The target is mouse small ubiquitin-related modifier 2 (SUMO2), a small protein that cells attach to other proteins to regulate them. The site of interest is a largely acidic surface made of loops, neighbouring strands and a short stretch of helix.

Target sequence: MADEKPKEGVKTENNDHINLKVAGQDGSVVQFKIKRHTPLSKLMKAYCERQGLSMRQIRFRFDGQPINETDTPAQLEMEDEDTIDVFQQQTGG

The binder is an antibody Fv, with these starting sequences: VH: QVQLVQSGAEVKKPGASVKVSCKAFGYTFTIRNMHWVRQAPGQGLEWVGWILFGDGRTNYAQKFQGRVTMTRDTSISTAYMELSRLRSDDTAVYYCARRERNQPGFAIWGQGTMVTVSS VL: DIQMTQSPSSVSASVGDRVTIACRASESISNYLNWYQQRPGKAPQLLIYAASTLQSGVPSRFSGSGSGTDFTLTINSLQPEDFATYYCQQDLSAPLTFGGGTKLEIK

Predicted starting complex, target first:
């Protein structure tokens, strides 16, 4: 099947997507695929929904800094397989 | 392996400005936040601020707000820190520093740039 | 701003001793605490990140512990090359802040 390249300009995967890992303090890792220009708030909401957590209970951080709701993977210079760290605020209800 | 190489030592008079450069080599991932940390002779470490290479946003310690300007040139992987209206207590070694990919802590430091402000 | 207080400011110890350095944060920083070693005339070097994780290449006689506000750096079986100044640093929020340092002198 393989020539020097996959047939037909294989764009089966959109090059403007990246895979990101979200790592909890318990060592858990959840993966998400997101477009480079999509606000990370979408990922953060999806994580909270999947984990049964509220956004008030947790903080998301990348490269040592909090992630703002309007930040995008492109703005923060995220690359494929990068890790977002999560920690829970002490009380959240 | 990532290396940060800084510009050479500077001697300045009070009231002048200094601009220190920090060039990154050997990186296998984006630079992201470049931090600046200074150390006066015989003193501890003091964080000055950071610049995000992606969009150029900055975050400065309040003490330096209004006197420091951080910039970068992404085409040559170089960050700059400019400090204006220098005073004698700005005499320090200025370091650039950054994290490893997906790891906290400043694992990567420049060699430091001595800035001496002499009256 | 989160203040970081180190104690002691200096310590004198003999080769082979166990040395403990304390670092206290003015508010909870979870495990966002790093330790650096700085030898005279050199840039700081990362020893420990995330309170207890040893940086690659750091000897196993170094260890870190703590969470929240109280942290310690321990050096087991002190060696002559451990003469240096040690800094803790909170990595939770800007402005990133360092402890005042602990100078370790070898007798």
């Amino acid at each position: 099947m393989a020539d020097e390249k996959p047939k037909e300009g294989v764009k089966t995967e959109n090059n403007d997507h990246i895979n990101l890992k979200v790592a909890g303090q318990d060592g858990s890792v959840v993966q998400f695929k997101i477009k480079r220009h999509t606000p990370l708030s979408k990922l953060m909401k999806a994580y909270c929904e999947r984990q049964g957590l509220s956004m008030r209970q947790i903080r998301f951080r990348f490269d040592g800094q909090p992630i703002n709701e309007t930040d995008t993977p492109a703005q923060l210079e995220m690359e494929d397989e990068d890790t977002i760290d999560v920690f829970q605020q002490q009380t959240g209800g | 392996q990532v290396q940060l190489v800084q510009s050479g030592a500077e001697v300045k008079k009070p009231g002048a400005s200094v601009k220190v450069s920090c060039k990154a080599f050997g990186y296998t991932f984006t630079i992201r936040n470049m931090h600046w940390v200074r150390q006066a002779p015989g003193q501890g470490l003091e964080w000055v601020g950071w610049i995000l290479f992606g969009d150029g946003r900055t975050n400065y310690a309040q003490k330096f707000q209004g006197r420091v300007t951080m910039t970068r040139d992404t085409s040559i992987s170089t960050a700059y820190m400019e400090l204006s209206r220098l005073r004698s207590d700005d005499t320090a070694v200025y370091y650039c520093a950054r994290r490893e990919r997906n790891q906290p802590g400043f694992a990567i430091w420049g060699q430091g740039t001595m800035v001496t402000v002499s009256s | 701003d989160i203040q970081m207080t180190q104690s002691p400011s200096s310590v004198s110890a003999s080769v082979g001793d166990r040395v403990t350095i304390a670092c206290r944060a003015s508010e909870s920083i979870s495990n966002y605490l790093n330790w650096y070693q700085q030898r005279p005339g050199k840039a700081p070097q990362l020893l420990i990140y995330a309170a207890s994780t040893l940086q690659s290449g750091v000897p196993s006689r170094f260890s870190g512990s703590g969470s929240g506000t109280d942290f310690t750096l321990t050096i087991n079986s002190l060696q002559p090359e451990d003469f240096a100044t040690y800094y803790c640093q909170q990595d939770l929020s800007a402005p990133l802040t360092f402890g005042g340092g602990t100078k370790l002198e070898i007798k």

Binder residues carry H: for the heavy chain or L: for the light chain, and residues without a prefix belong to the target. Numbering runs sequentially along each chain. All structures here are predictions, and all outcomes come from scoring their interfaces, not from experiments.

In the starting model, H:Arg32 and H:Arg101 form salt bridges with Asp82, H:Arg57 pairs with Asp71, and H:Asn33 and H:Arg99 hydrogen-bond to Asp63. The light chain covers Arg61 and Phe87. Each round mutates the best design so far and is compared with it, and mutations carry forward only where stated.

## Round 1: H:R32Q

The mutation H:R32Q, in CDR-H1, makes predicted affinity far lower. H:Arg32 lies against Phe62 and Asp63, hydrogen-bonds to Glu77 and pairs with Asp82. Glutamine is shorter and neutral, so it probably cannot tie these acidic residues together. The mutant has no reliably predicted binding position, which leaves its own contacts unknown.

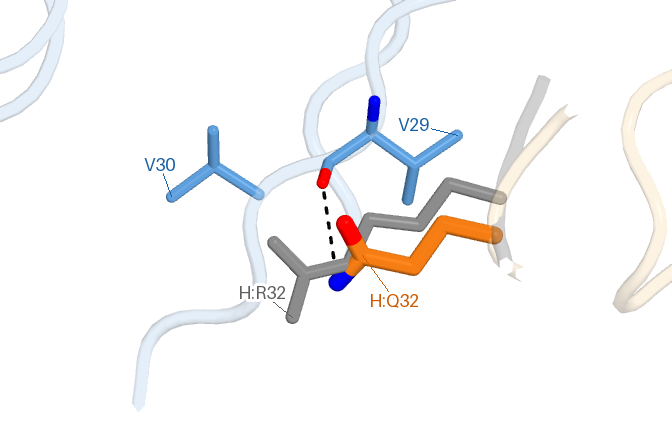
H:R32Q near target Val29 and Val30, with the old binder laid onto the new pose; in close-ups the old side chain is gray, the new one orange and target residues blue. Here and below, any dashes link polar atoms that lie close in one sampled model; the description keeps to bonds found in a majority of the models.

## Round 2: H:F53Y and L:L92E

Combining H:F53Y in CDR-H2 with L:L92E in CDR-L3 is inferior by the score. H:Tyr53 rests more fully on Glu77 than the phenylalanine does, while L:Glu92 gains a salt bridge to Arg61 but gives up leucine's packing on Phe87. H:Arg32 also loses contact with Phe62. Lost nonpolar packing may outweigh the new charge pair, though neither mutation is tested alone.

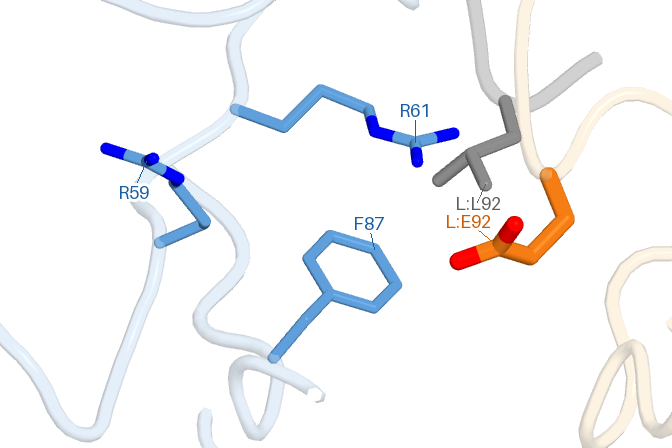
L:L92E with target Arg59, Arg61 and Phe87.

## Round 3: H:R32Y and H:W50S

With H:R32Y and the CDR-H2 mutation H:W50S, predicted affinity is much lower. The pair removes both the arginine that bridges to Asp82 and the tryptophan that leans on Gln65, and the resulting complex is too uncertain to interpret. As in round 1, losing the positive charge at H:32 is a plausible cause.

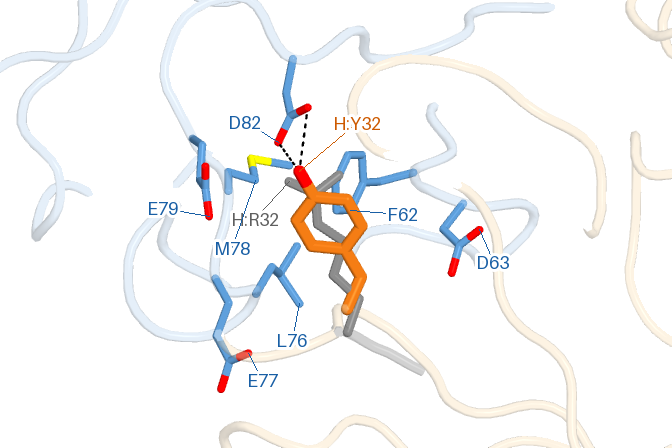
H:R32Y among target Phe62, Asp63, Glu77 and Asp82.

## Round 4: L:N31K

L:N31K, in CDR-L1, leaves predicted affinity about the same. The asparagine only grazes Gln25, and the lysine finds no lasting partner. Elsewhere, packing of H:Asn102 on Thr83 and of L:Tyr32 on Arg61 is lost. Even on an acidic target, added positive charge seems to offer little without a carboxylate to pair with.

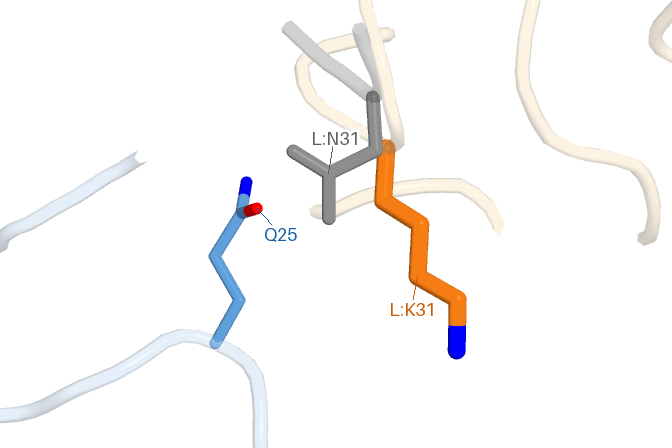
L:N31K with target Gln25.

## Round 5: H:H35N

Predicted affinity is lower after H:H35N. This CDR-H1 histidine makes only glancing contact with Gln65, and the asparagine makes no consistent contact. Farther away, H:Thr30 trades several interactions with Glu77 and Glu79 for a different hydrogen bond to Glu79, H:Arg101 pairs with Glu79, and H:Arg99 approaches the like-charged Arg61. The histidine may therefore help position the surrounding loops.

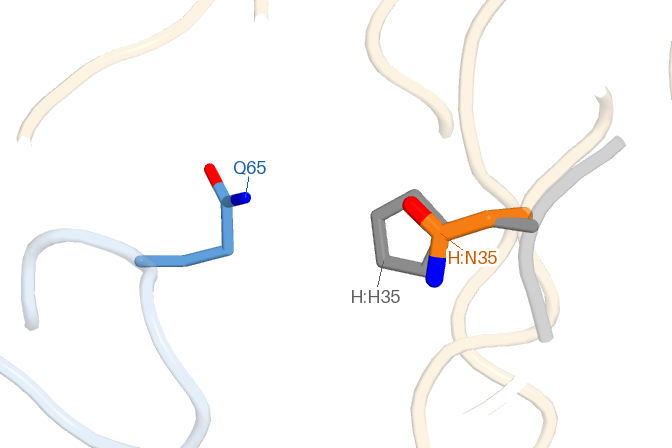
H:H35N with target Gln65.

## Round 6: H:L52G and L:S52K

The pair H:L52G and L:S52K is roughly level by the score. Glycine removes the leucine's faint contacts with Gln75, Leu76 and Glu77, while neither residue at L:52, in CDR-L2, engages the target. H:Thr30 loses contacts with Glu77 and Glu79, but H:Arg32, H:Asn33 and H:Phe53 gain packing, which may compensate.

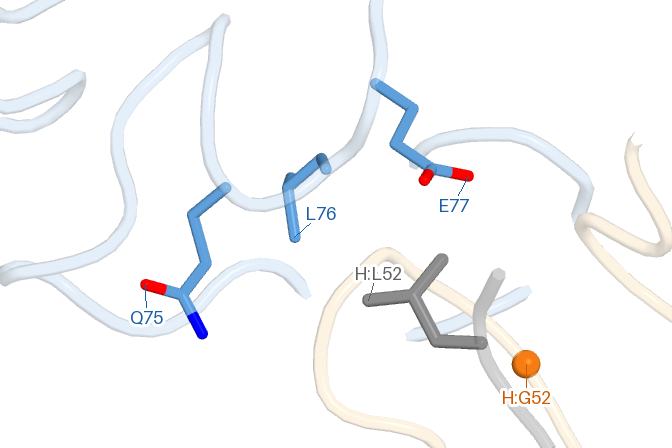
H:L52G beside target Gln75, Leu76 and Glu77.

## Round 7: H:W50S and L:L92Y

H:W50S together with L:L92Y gives higher predicted affinity, and both carry forward. The small H:Ser50 scarcely reaches Gln65, against which the tryptophan packs. L:Tyr92 does what leucine does, lying on Phe87 while its backbone hydrogen-bonds to Arg61. No new contact explains the gain, although a bulky indole may be an awkward neighbour for the polar Gln65.

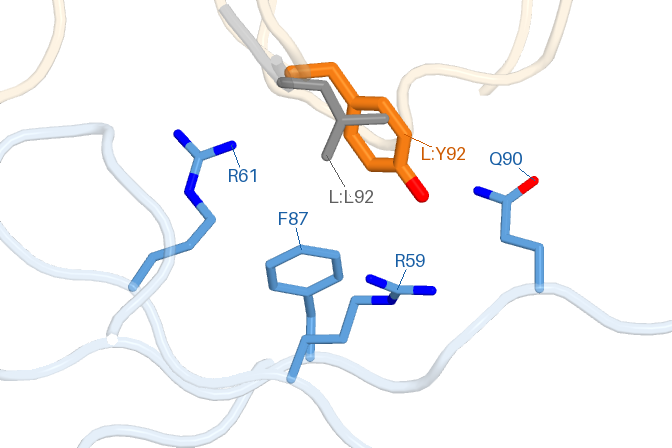
L:L92Y with target Arg59, Arg61, Phe87 and Gln90.

## Round 8: H:E100I and H:N102G

Mutating CDR-H3 with H:E100I and H:N102G is far inferior by the score. H:Glu100 has no regular target partner, but H:Asn102 hydrogen-bonds to Asp82 and the backbone of Thr83. Glycine removes that side chain and may loosen the loop. The mutant cannot be placed on the target with confidence, and either mutation could be responsible.

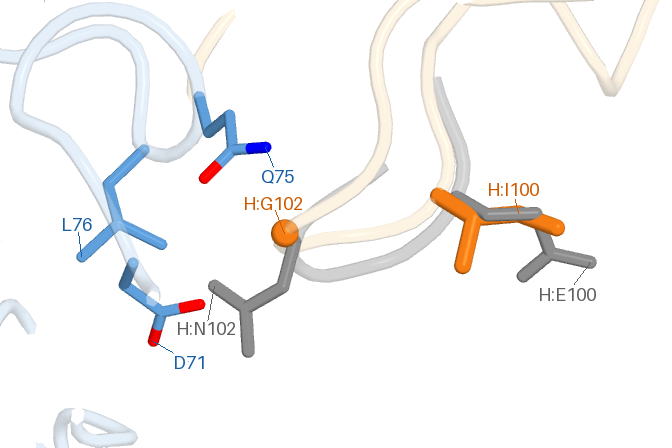
H:N102G and H:E100I with target Asp71, Gln75 and Leu76, the old binder laid onto the new pose.

## Round 9: H:N33F

H:N33F, in CDR-H1, sends predicted affinity sharply lower. The ring packs against Asp63 and Gln65 and the backbone hydrogen bond to Asp63 survives, but asparagine's side-chain bond to Asp63 is gone. Next door, H:Arg32 loses contacts with Asp63 and Glu77. A wholly nonpolar side chain may suit this polar spot poorly, despite new contacts from H:Arg99 to Asp63 and from L:Tyr92 to Arg59.

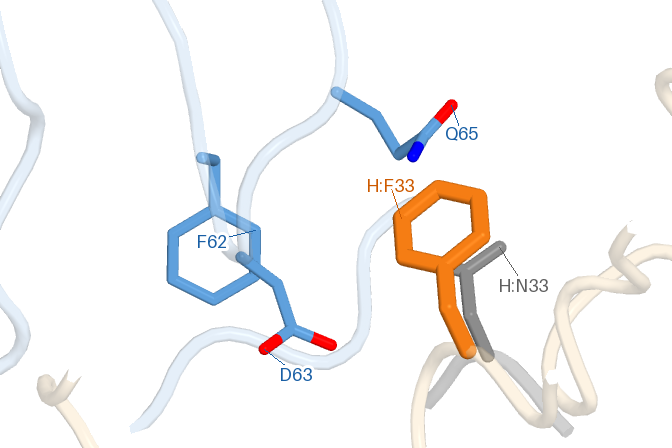
H:N33F with target Phe62, Asp63 and Gln65.

## Round 10: H:D55I and L:Y92L

Predicted affinity hardly moves with H:D55I and L:Y92L. In CDR-H2, H:Ile55 settles against Gln75, which the aspartate only brushes, and L:Leu92 retains the tyrosine's contacts with Arg61 and Phe87. H:Arg99 exchanges its hydrogen bond to the Asp63 backbone for a salt bridge but also nears Arg61, so attraction and repulsion may cancel.

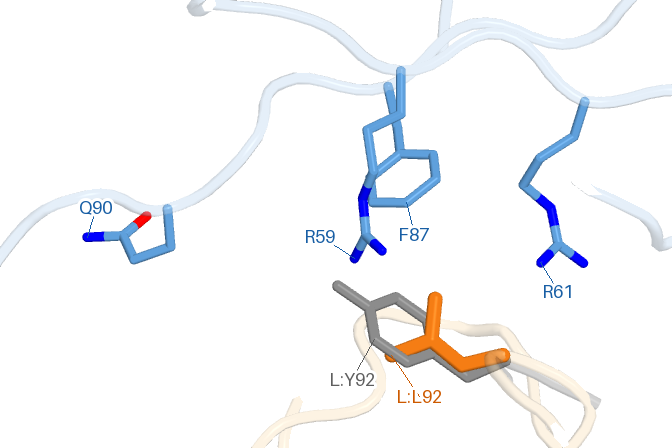
L:Y92L with target Arg59, Arg61, Phe87 and Gln90.

## Round 11: H:D55H and L:Y92T

The design with H:D55H and L:Y92T has far lower predicted affinity. H:His55 gains packing on Gln75 and bonds to Glu77 through its backbone. L:Thr92, however, only skims Arg61, Gly64 and Phe87, losing both the backbone bond and the packing that tyrosine supplies. Threonine may be too short to cover Phe87, though the histidine could share the blame.

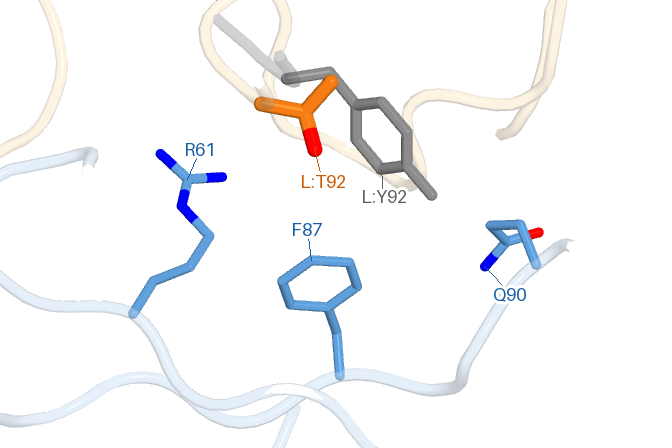
L:Y92T with target Arg61, Phe87 and Gln90.

## Round 12: H:N33Y and H:R101K

By the score, H:N33Y with H:R101K is greatly inferior. H:Tyr33 lies against Asp63 and Gln65 without asparagine's hydrogen bonds to Asp63. In CDR-H3, H:Lys101 pairs with Glu79, abandoning arginine's links to Asp82 and the Asp80 backbone. Lysine keeps the charge but lacks the broad guanidinium group that can serve several acceptors at once. That may matter here, but this round cannot separate the two mutations.

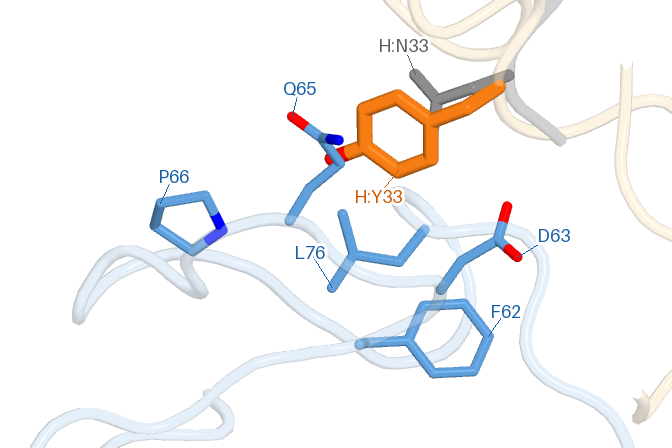
H:N33Y among target Phe62, Asp63, Gln65, Pro66 and Leu76.

## Round 13: L:Y92L

On its own, L:Y92L is slightly superior by the score and is kept. Both residues cover Phe87 and bond to Arg61 through the backbone, so the contacts do not account for the small difference. The best design so far now differs from the start only by H:W50S, which points to that mutation as the source of the gain in round 7.

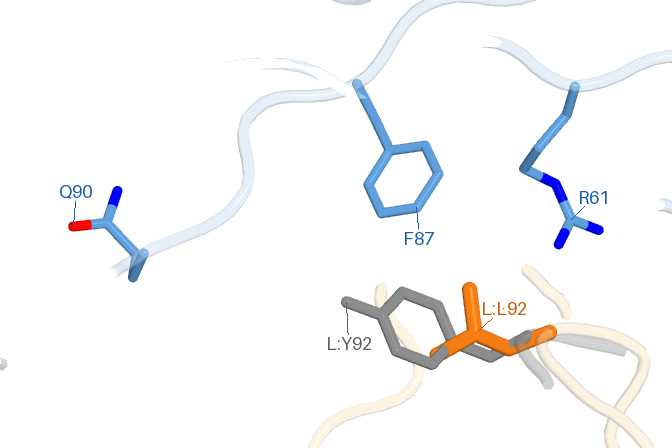
L:Y92L with target Arg61, Phe87 and Gln90.

## Round 14: H:D55I and L:A94N

H:D55I plus the CDR-L3 mutation L:A94N leaves predicted affinity essentially unchanged. Isoleucine again makes fuller contact with Gln75, and L:Asn94 hydrogen-bonds to Gln65 from a position where alanine has no partner. Meanwhile H:Arg32 loses its hydrogen bonds to Glu77 and H:Thr30 its packing on Glu79, possibly offsetting those additions.

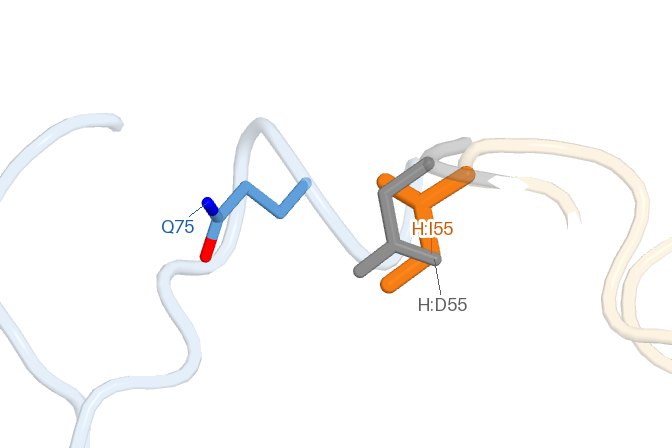
H:D55I with target Gln75.

## Round 15: H:N33Y and L:A94N

Predicted affinity is slightly higher with H:N33Y and L:A94N, and both join the best design so far. H:Tyr33 gives up asparagine's side-chain hydrogen bonds to Asp63 and Gln65, but packs against both and keeps the backbone bond to Asp63. L:Asn94 adds a bond to Gln65 that alanine cannot make.

A ring can thus fit at H:33, so bulk alone does not explain rounds 9 and 12. Unlike those variants, this one has L:Asn94 and L:Leu92, and unlike round 12 it retains H:Arg101. The ring's effect may depend on that setting.

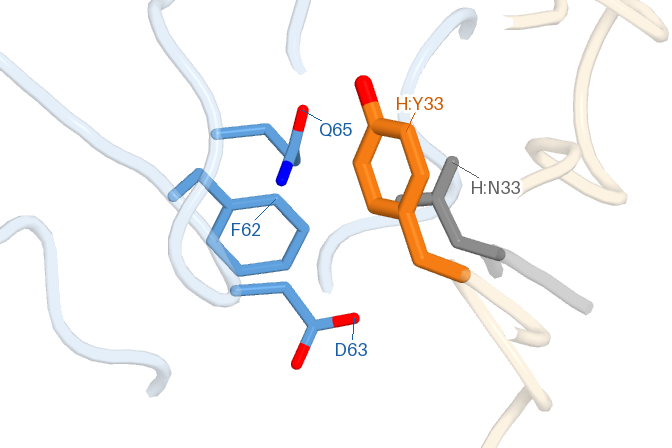
H:N33Y with target Phe62, Asp63 and Gln65.

## Round 16: H:D55I

Tested alone, H:D55I is about equal by the score. In this background the aspartate both hydrogen-bonds to Gln75 and packs against it, whereas isoleucine only packs. Elsewhere H:Gly54 regains a backbone bond to Glu77 and L:Tyr32 meets Gln25, while H:Arg32 loses a salt bridge to Glu79. The exchanges appear to balance.

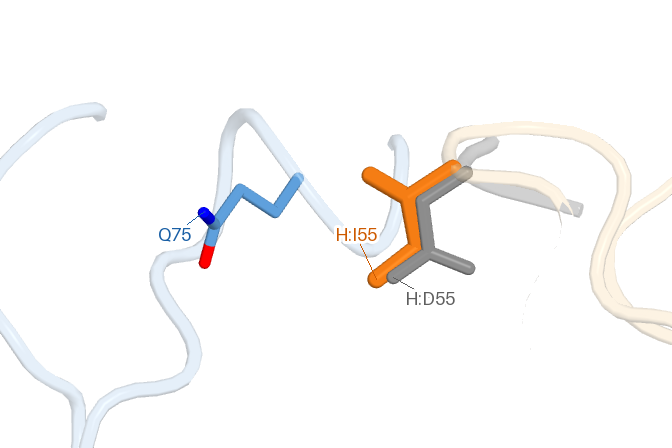
H:D55I beside target Gln75.

## Round 17: L:S93Y

L:S93Y, in CDR-L3, makes no clear difference to predicted affinity. The serine has no stable contact, and the tyrosine reaches Phe87. However, L:Tyr32 leaves Phe87 and bonds to Asp85, and L:Leu92 loses its backbone bond to Arg61. The new ring seems to replace existing coverage of Phe87 without extending it.

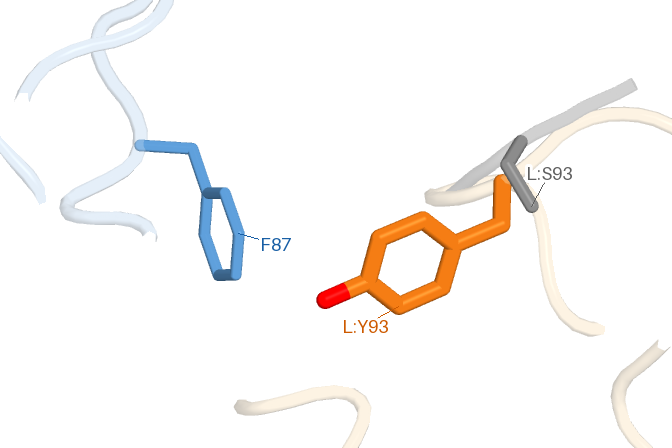
L:S93Y with target Phe87.

## Round 18: H:S50N

H:S50N gives slightly higher predicted affinity and carries forward. The serine no longer contacts the target consistently in this background, while asparagine hydrogen-bonds to Gln65 with no other contact changing. Its amide appears long enough to reach the glutamine without bringing back tryptophan's bulk.

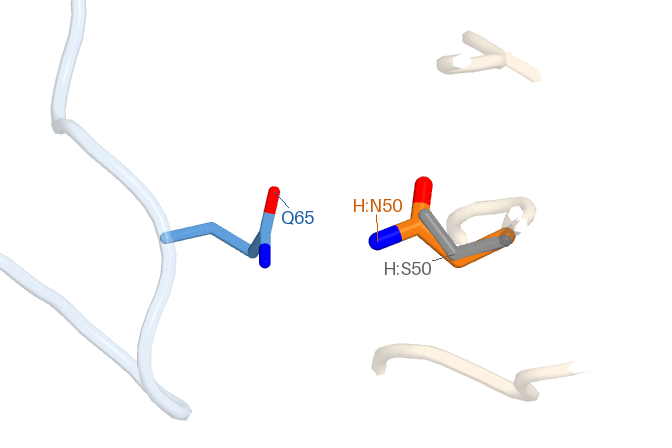
H:S50N with target Gln65.

## Round 19: H:D55I

With H:Asn50 in place, H:D55I leaves predicted affinity about where it is. Packing on Gln75 replaces a hydrogen bond to the same residue. H:Arg101 and H:Asn102 gain polar contacts with Glu79 and Asp82, respectively, while H:Arg99 loses its salt bridge to Asp63 and L:Ser30 its bond to Gln25. Gln75 seems to accept either kind of neighbour, and the aspartate stays.

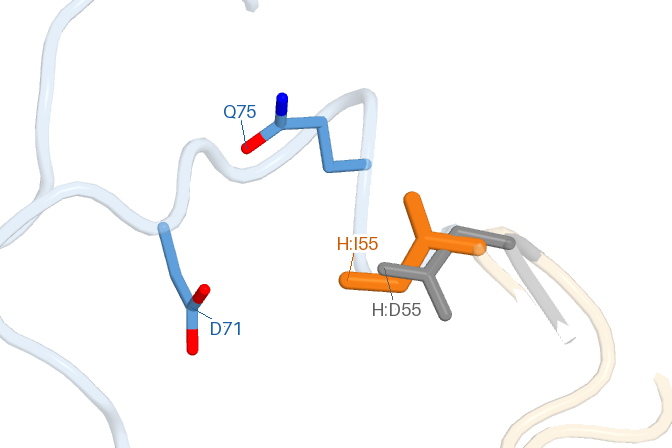
H:D55I with target Asp71 and Gln75.

## The best design and what the target favors

The best design overall comes from round 18: VH: QVQLVQSGAEVKKPGASVKVSCKAFGYTFTIRYMHWVRQAPGQGLEWVGNILFGDGRTNYAQKFQGRVTMTRDTSISTAYMELSRLRSDDTAVYYCARRERNQPGFAIWGQGTMVTVSS VL: DIQMTQSPSSVSASVGDRVTIACRASESISNYLNWYQQRPGKAPQLLIYAASTLQSGVPSRFSGSGSGTDFTLTINSLQPEDFATYYCQQDLSNPLTFGGGTKLEIK

It differs from the start by H:N33Y, H:W50N and L:A94N. Its predicted affinity is far higher than that of the start, and its interface is modelled with confidence. All three changed side chains meet Gln65.

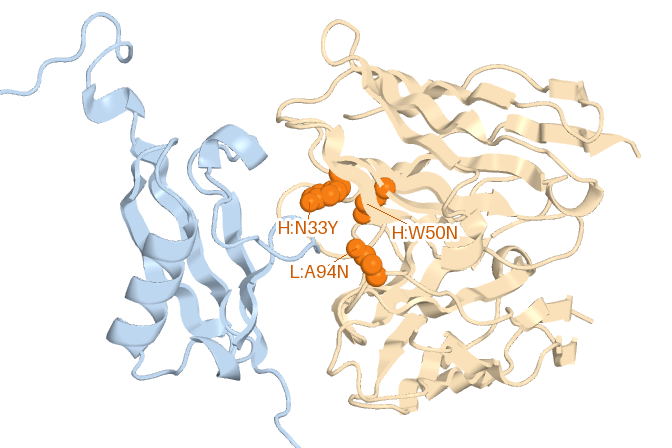
The whole final complex, with the target pale blue, the binder pale orange and side chains that differ from the start as orange spheres.

The predictions favor arginines at H:32 and H:101, which pair with Asp82 while bonding to the nearby target backbone, and asparagine at H:102 against Asp82 and Thr83. Every variant that replaces one of these fares far worse, although only H:Arg32 is tested alone. H:Arg57 and H:Arg99 add modelled salt bridges to Asp71 and Asp63, but are never mutated.

Around Gln65, the predictions favor a small polar residue at H:50, with asparagine slightly ahead of serine, along with the combination of H:Tyr33 and L:Asn94 and a retained H:His35. Over Phe87 they favor a sizeable hydrophobic side chain at L:92, with leucine slightly ahead of tyrosine. H:55 accepts aspartate or isoleucine about equally.

The models argue against tryptophan at H:50, against phenylalanine as a lone change at H:33 and, less certainly because they come in paired mutations, against glutamate or threonine at L:92. Lysines with no partner and rings that merely displace an existing contact bring no predicted gain.